Interviewer: What surface does the binder cover on the target, a FimV C-terminal domain-containing protein from Burkholderiales?

Designer: A mostly helical, largely hydrophobic face, with polar and charged side chains among the greasy ones. All structures and binding outcomes here come from computation, not measurement.

Interviewer: The target sequence is: MSNPTPDALHDAMGRQLFAQLEALPGSRRLKPEQLEVIYSLAYAHVVQNQHAQALPIFAFLVQYGPTRRHYLAGLALCLHAGGRFDEAVNMHSLALVLFPEHLEPALHMAESLAAKGDIDAARHLLKQVVATDTPELSARAATLLERLARREEATT

The starting design, a 74-residue minibinder, is: SSRERLEELLENLAELSDEFIESFLTGDPDFDEDEFLESMAESYDDVLEVLDELDEDDPLVKFFRALARAFRSA

Here is the predicted structure of the unmutated complex.
Amino acid sequence: MSNPTPDALHDAMGRQLFAQLEALPGSRRLKPEQLEVIYSLAYAHVVQNQHAQALPIFAFLVQYGPTRRHYLAGLALCLHAGGRFDEAVNMHSLALVLFPEHLEPALHMAESLAAKGDIDAARHLLKQVVATDTPELSARAATLLERLARREEATT
Amino acid sequence: SSRERLEELLENLAELSDEFIESFLTGDPDFDEDEFLESMAESYDDVLEVLDELDEDDPLVKFFRALARAFRSA
Repeated sequence: MSNPTPDALHDAMGRQLFAQLEALPGSRRLKPEQLEVIYSLAYAHVVQNQHAQALPIFAFLVQYGPTRRHYLAGLALCLHAGGRFDEAVNMHSLALVLFPEHLEPALHMAESLAAKGDIDAARHLLKQVVATDTPELSARAATLLERLARREEATT
Repeated sequence: SSRERLEELLENLAELSDEFIESFLTGDPDFDEDEFLESMAESYDDVLEVLDELDEDDPLVKFFRALARAFRSA
């Protein structure tokens, strides 16, 4: 009997998590159009650099719509802006588990890892994004890798 | 049972969230946001306690821990 590959285990974990989140009593208590109105309020705070005010709104959006990528991304953004880098990394990781074909959170996760000083983990993650068949994200990841390399040279 | 306790806790969380959204968005002057957000965080901590037997790396545990931390003031 063979064990599943790492990709198959990751995909199964993501599907299980998605189903678990969809079953929560809070999930889908509001209609999508109602959630988008609340999202607009949170986003207005973000545009004004009021991330502390936006953060609890995004936390509630995630509770009501835990499988919606924009809500997960918004919460992670506010956590990062507040210097809560470990929490931002965890939110990006959850988004990648839920949506493994949507890799933009990996770029933001790497930025949070670098901000908390975990440069090796940030580089490792960015190298994986560079290797993907997604040219825009690959180019952005390569740019971030170069920035990290320059920062380490400047500090030595 | 632990399952019945979990379902009760999750339903209470959903009801608290409805209260927050209504009070916060309408600007109720008597609403104490910090106290309410701490109540949300404590409720998620209660959920995590019921899920104590699960692996700390379980994605659902990570999700609940993330929300518990997110509702607490920095």

How do they meet?

Designer: Binder helix 1 runs past the target's P25, R29 and Y64, helix 2 covers P56 and F60, and helix 3 stretches from M13 to R84. This design is our reference until another outranks it.

Interviewer: The first step makes E11Y, D18N and L25Q in helix 1. What happens?

Designer: Computed binding goes down sharply. Binder E11 and D18 both lose their salt bridges to the target's R29. Y11 rests against P25 and R29, N18 trades hydrogen bonds with Y64 for one with Q34, and Q25 reaches V37. Binder E15 takes up a bridge to R29, but probably cannot replace the original acids.

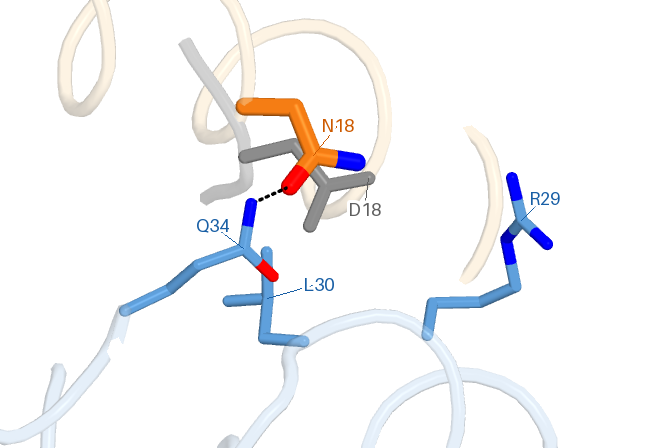
D18N near target R29, L30 and Q34, with the old binder laid onto the new pose; the old side chain is gray, the new one orange and target residues blue. Throughout, dashed lines are the polar contacts of just the one model drawn; the text follows the consensus of the predictions, so the two can differ.

Interviewer: And D55G, in the loop before helix 3?

Designer: It ranks better and becomes the reference. Neither residue has a steady target contact, though binder S17 gains a hydrogen bond to the target's Y64. Glycine may let the loop turn more easily, but the contacts leave the cause open.

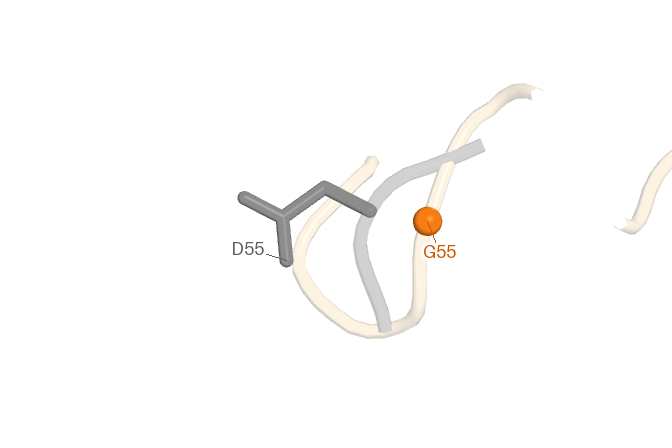
D55G, with no target residue close enough to draw.

Interviewer: What about P59L and F63Y in helix 3?

Designer: The pair is predicted to be advantageous, and both carry forward. L59 covers the target's M13 and L17, as proline did. Y63 keeps L21 and P66 but leaves V62. Nearby, binder D57 hydrogen-bonds to target Q16, and binder K62 to S93. Leucine may steady the helix, though either change could be responsible.

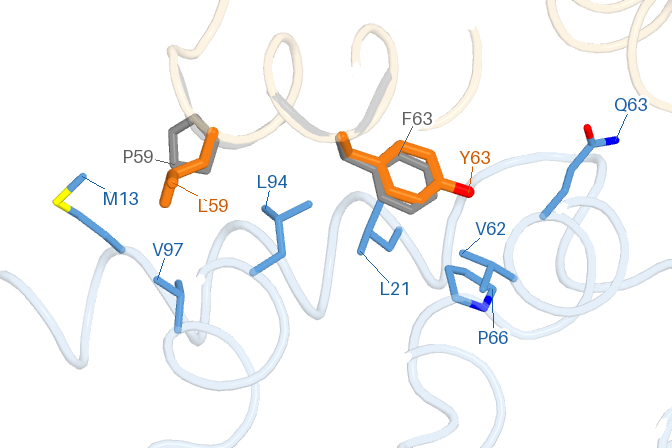
F63Y and P59L among target M13, L21, V62, Q63, P66, L94 and V97.

Interviewer: How do F24I and F71W fare?

Designer: This is expected to be a much weaker binder. I24 still touches the target's I57, and W71 adds P56 to the A59 and F60 that phenylalanine covered. Meanwhile binder L10 and A14 lose target L24 and P25, respectively. Perhaps the larger ring displaces helix 1, or the branched isoleucine suits that helix poorly.

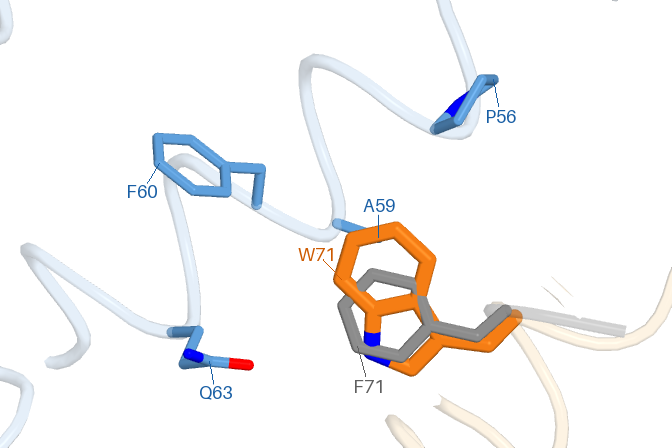
F71W beside target P56, A59, F60 and Q63.

Interviewer: Next come F20P, I21M and Y63L.

Designer: Together they are predicted to be tolerated, with no real gain, so the reference stays. P20 loses the target's F60, M21 keeps F60 and Y64 but drops I38, and L63 holds L21 while exchanging P66 for M91. Proline usually strains a helix, but binder F24 now reaches F60 and may compensate.

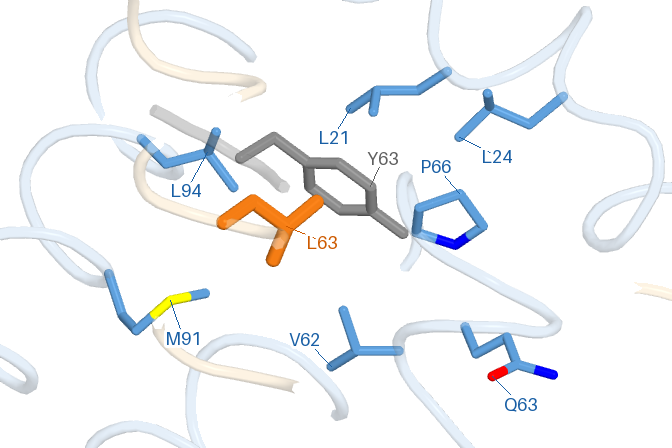
Y63L among target L21, L24, V62, Q63, P66, M91 and L94.

Interviewer: What do F20Y, F24L and L67H do?

Designer: Computed binding goes up, and all three enter the reference. Y20 and L24 keep their predecessors' target partners, F60 and I57. In helix 3, H67 lies against V62 and Q63 as leucine did, and also hydrogen-bonds to the backbone of A59. Histidine offers a flat ring and a polar nitrogen, a plausible fit here, but its share is not isolated.

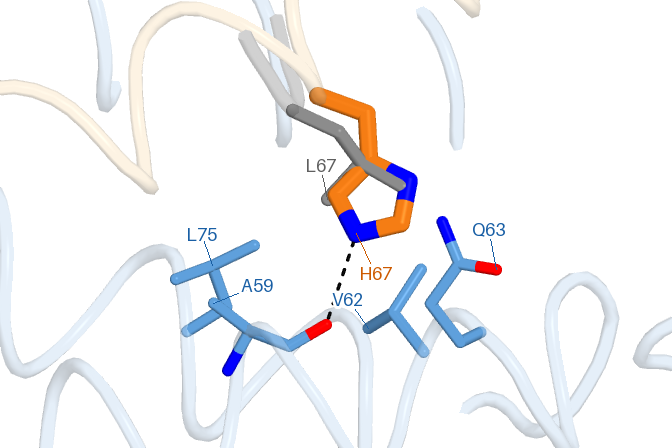
L67H with target A59, V62, Q63 and L75.

Interviewer: And E38K in helix 2, with S73N in the tail?

Designer: That design is inferior by the score. Position 38 has no steady target contact either way, while N73 gains a backbone hydrogen bond with the target's R84, which serine only grazed. Binder E33 and M40 lose target P56 and Q63, so the charge reversal might disturb helix 2.

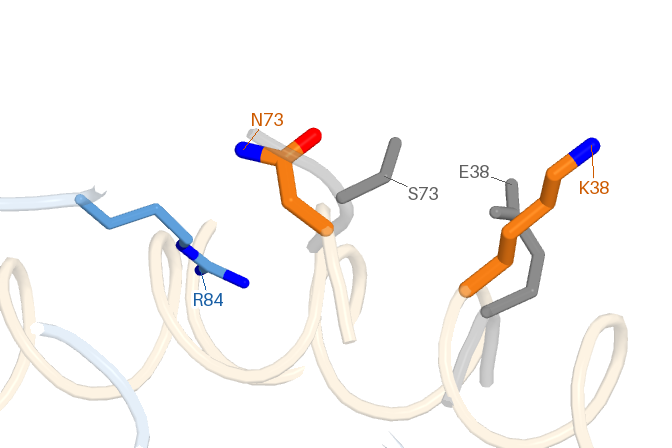
S73N and E38K, with target R84.

Interviewer: What follows from L13Y, S17F and A66V?

Designer: The design ranks far worse. Y13 loses leucine's faint contact with the target's Q63, and V66 settles against M91. F17 meets F60, Q63 and Y64 as serine did, but the backbone hydrogen bond to Y64 goes. Binder L10 and A14 also lose target contacts, suggesting that extra bulk pries helix 1 away.

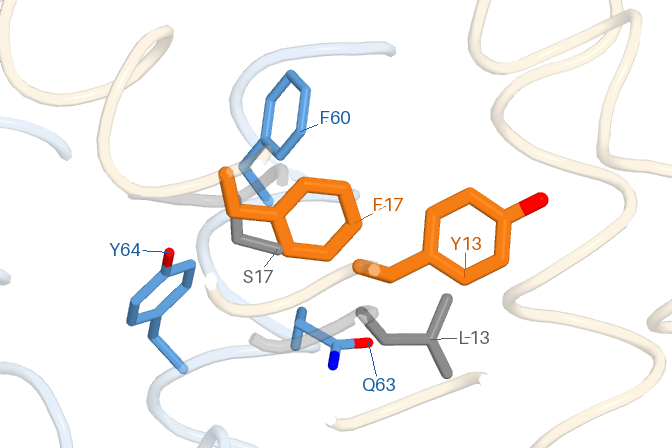
S17F and L13Y near target F60, Q63 and Y64.

Interviewer: Suppose we take H67K and A74M?

Designer: They are predicted to be very damaging. K67 still hydrogen-bonds to the target's A59 backbone but loses V62 and Q63, and M74 only brushes R84, where alanine sat against it. The hydrogen bond alone seems insufficient at 67, although the tail change may contribute.

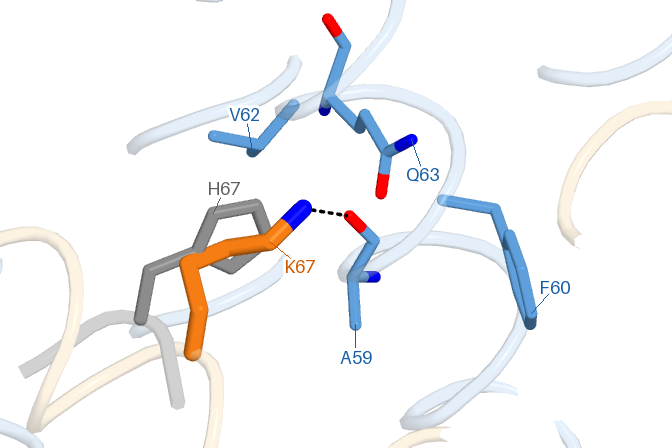
H67K with target A59, F60, V62 and Q63.

Interviewer: What about R69S alone, in helix 3?

Designer: Computed binding is about level, and the reference keeps arginine. R69 forms a salt bridge with the target's E87 but sits near the positive R84. Serine hydrogen-bonds to E87 and retains the backbone bond with R84. Lost attraction and relieved repulsion may roughly cancel.

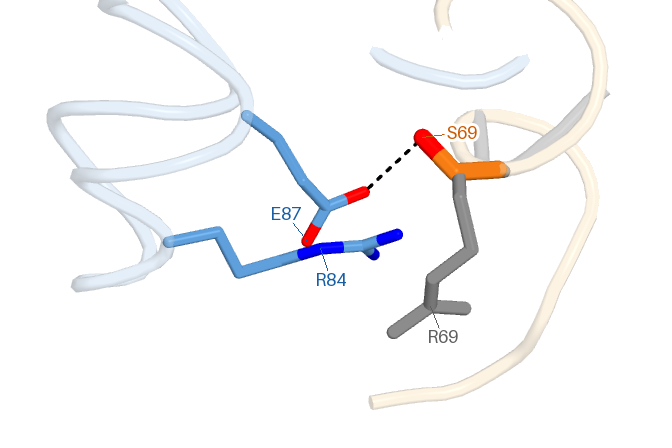
R69S with target R84 and E87.

Interviewer: And K62Q, in the same helix?

Designer: It is expected to be a weaker binder. In the current pose, lysine and glutamine both merely skim the target's L94. Helix 2 rearranges its contacts, losing target P56 and Q63 and gaining F60, but nothing local explains the drop.

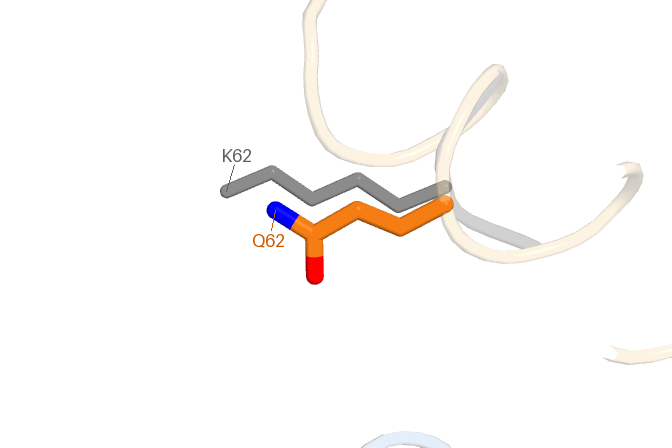
K62Q, with no target residue near enough to show.

Interviewer: How does the step with D18I, E33F and S73E turn out?

Designer: It ranks much worse, and the prediction cannot place the binder reliably, so the new contacts are unknown. Previously D18 bonded to the target's R29 and Y64, E33 touched P56, and S73 grazed R84. Isoleucine cannot make aspartate's side-chain bonds, which makes it a suspect.

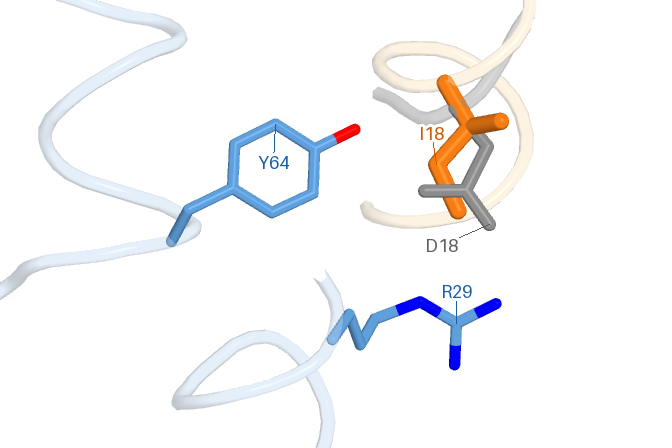
D18I near target R29 and Y64, with the variant laid onto the earlier design's pose.

Interviewer: What of E11D, E33Q and S73Q?

Designer: Computed binding falls steeply. D11 loses the salt bridge to the target's R29 and scarcely meets P25. Q33 loosens from P56, and Q73 remains marginal at R84. Aspartate keeps the charge but is one carbon shorter, so reach may matter at 11, with the caveat that three residues change.

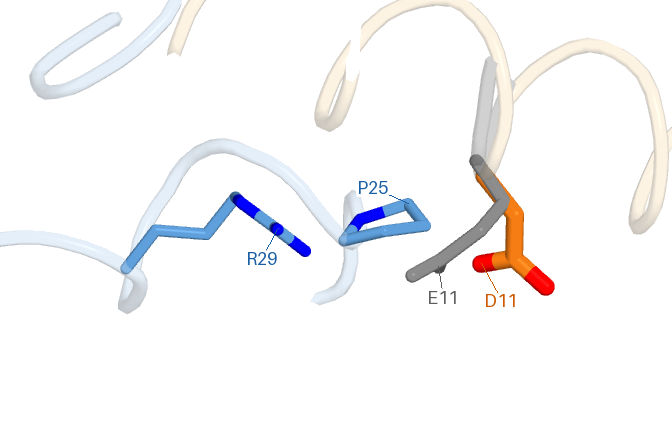
E11D near target P25 and R29.

Interviewer: And L10F with R69E?

Designer: The result is far inferior by the score. F10 keeps the target's L24 and P25, but neighbouring binder E11 loses its bridge to R29. E69 retains the backbone bond with R84 while putting negative charge beside E87. Since serine is tolerated there, repulsion is a likelier problem than the missing arginine, and F10 may add to it.

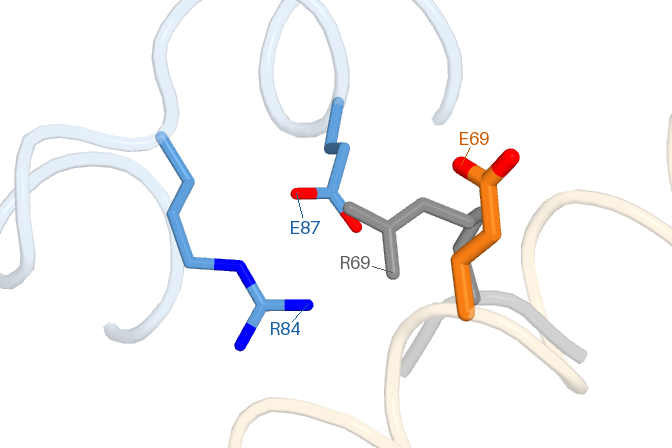
R69E with target R84 and E87.

Interviewer: What does S17G do by itself?

Designer: It is predicted to be strongly damaging. Glycine keeps the backbone hydrogen bond to the target's Y64 but gives up serine's fit against F60, Q63 and Y64. It probably leaves a gap and makes helix 1 more flexible.

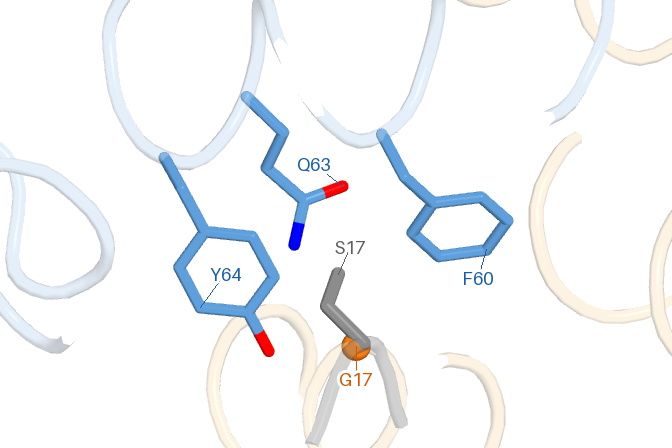
S17G beside target F60, Q63 and Y64.

Interviewer: How about Y20W, Y63V and H67Y?

Designer: Computed binding drops a long way, and the pose shifts. W20 spreads from the target's F60 to I38, L41 and I57. V63 loses L21 and P66. Y67 extends to P66, L72, M91 and L94, moving its backbone hydrogen bond from A59 to P66. Binder L10 leaves target L24 and P25, so the larger rings may win their contacts at the expense of the overall fit.

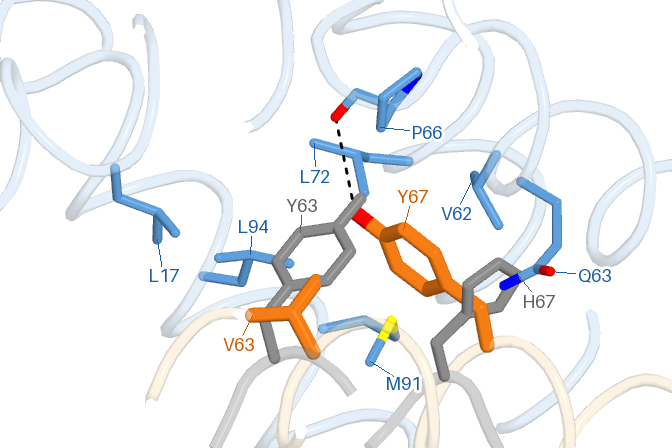
H67Y and Y63V among target L17, V62, Q63, P66, L72, M91 and L94.

Interviewer: And F71W paired with A74N?

Designer: This is expected to be a far weaker binder. W71 covers the target's A59 and F60 just as phenylalanine does, N74 largely withdraws from R84, and binder L24 loses I57. Both steps containing W71 fare badly, as do both replacing A74, but neither position changes alone.

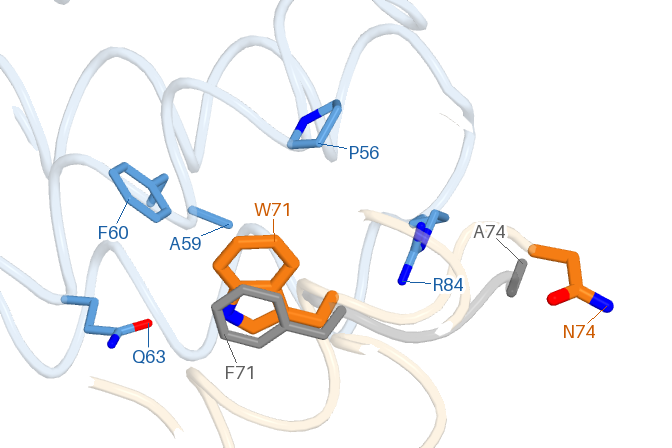
F71W and A74N with target P56, A59, F60, Q63 and R84.

Interviewer: Which design comes out best overall?

Designer: The one carrying F20Y, F24L, D55G, P59L, F63Y and L67H. It ranks far better than the start, and its interface is predicted with confidence.

Its sequence is: SSRERLEELLENLAELSDEYIESLLTGDPDFDEDEFLESMAESYDDVLEVLDELGEDDLLVKYFRAHARAFRSA

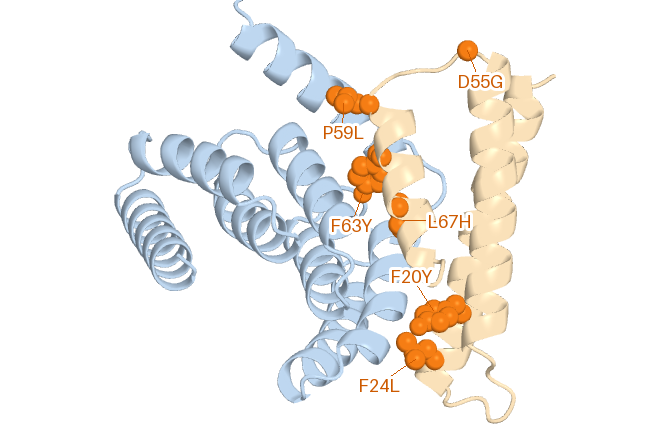
The final complex, with the target pale blue, the binder pale orange and side chains that differ from the start as orange spheres.

Interviewer: So what does this target want from a binder?

Designer: The predictions favor a hydrophobic centre with well-placed polar partners. In helix 1, that means glutamate at 11 and aspartate at 18 for the target's R29, and a small serine at 17 against F60, Q63 and Y64. Binder L10, Y20, I21, L24 and M40 cover the surrounding greasy surface, though 20 and 21 appear to allow some variation.

In helix 3, they favor leucine at 59 and tyrosine at 63 around the target's L17, histidine at 67 for both snug contact and a bond to the A59 backbone, and phenylalanine at 71 over A59 and F60. Arginine or serine serves at 69. Glycine at 55 and lysine at 62 are preferred, for reasons the contacts leave unclear.

They disfavor glycine at 17. With less certainty, because the changes come in groups, they also argue against a ring at 17, losing or shortening the acids facing the target's R29, an acid at 69 beside its E87, tryptophan at 71, and larger residues at 74.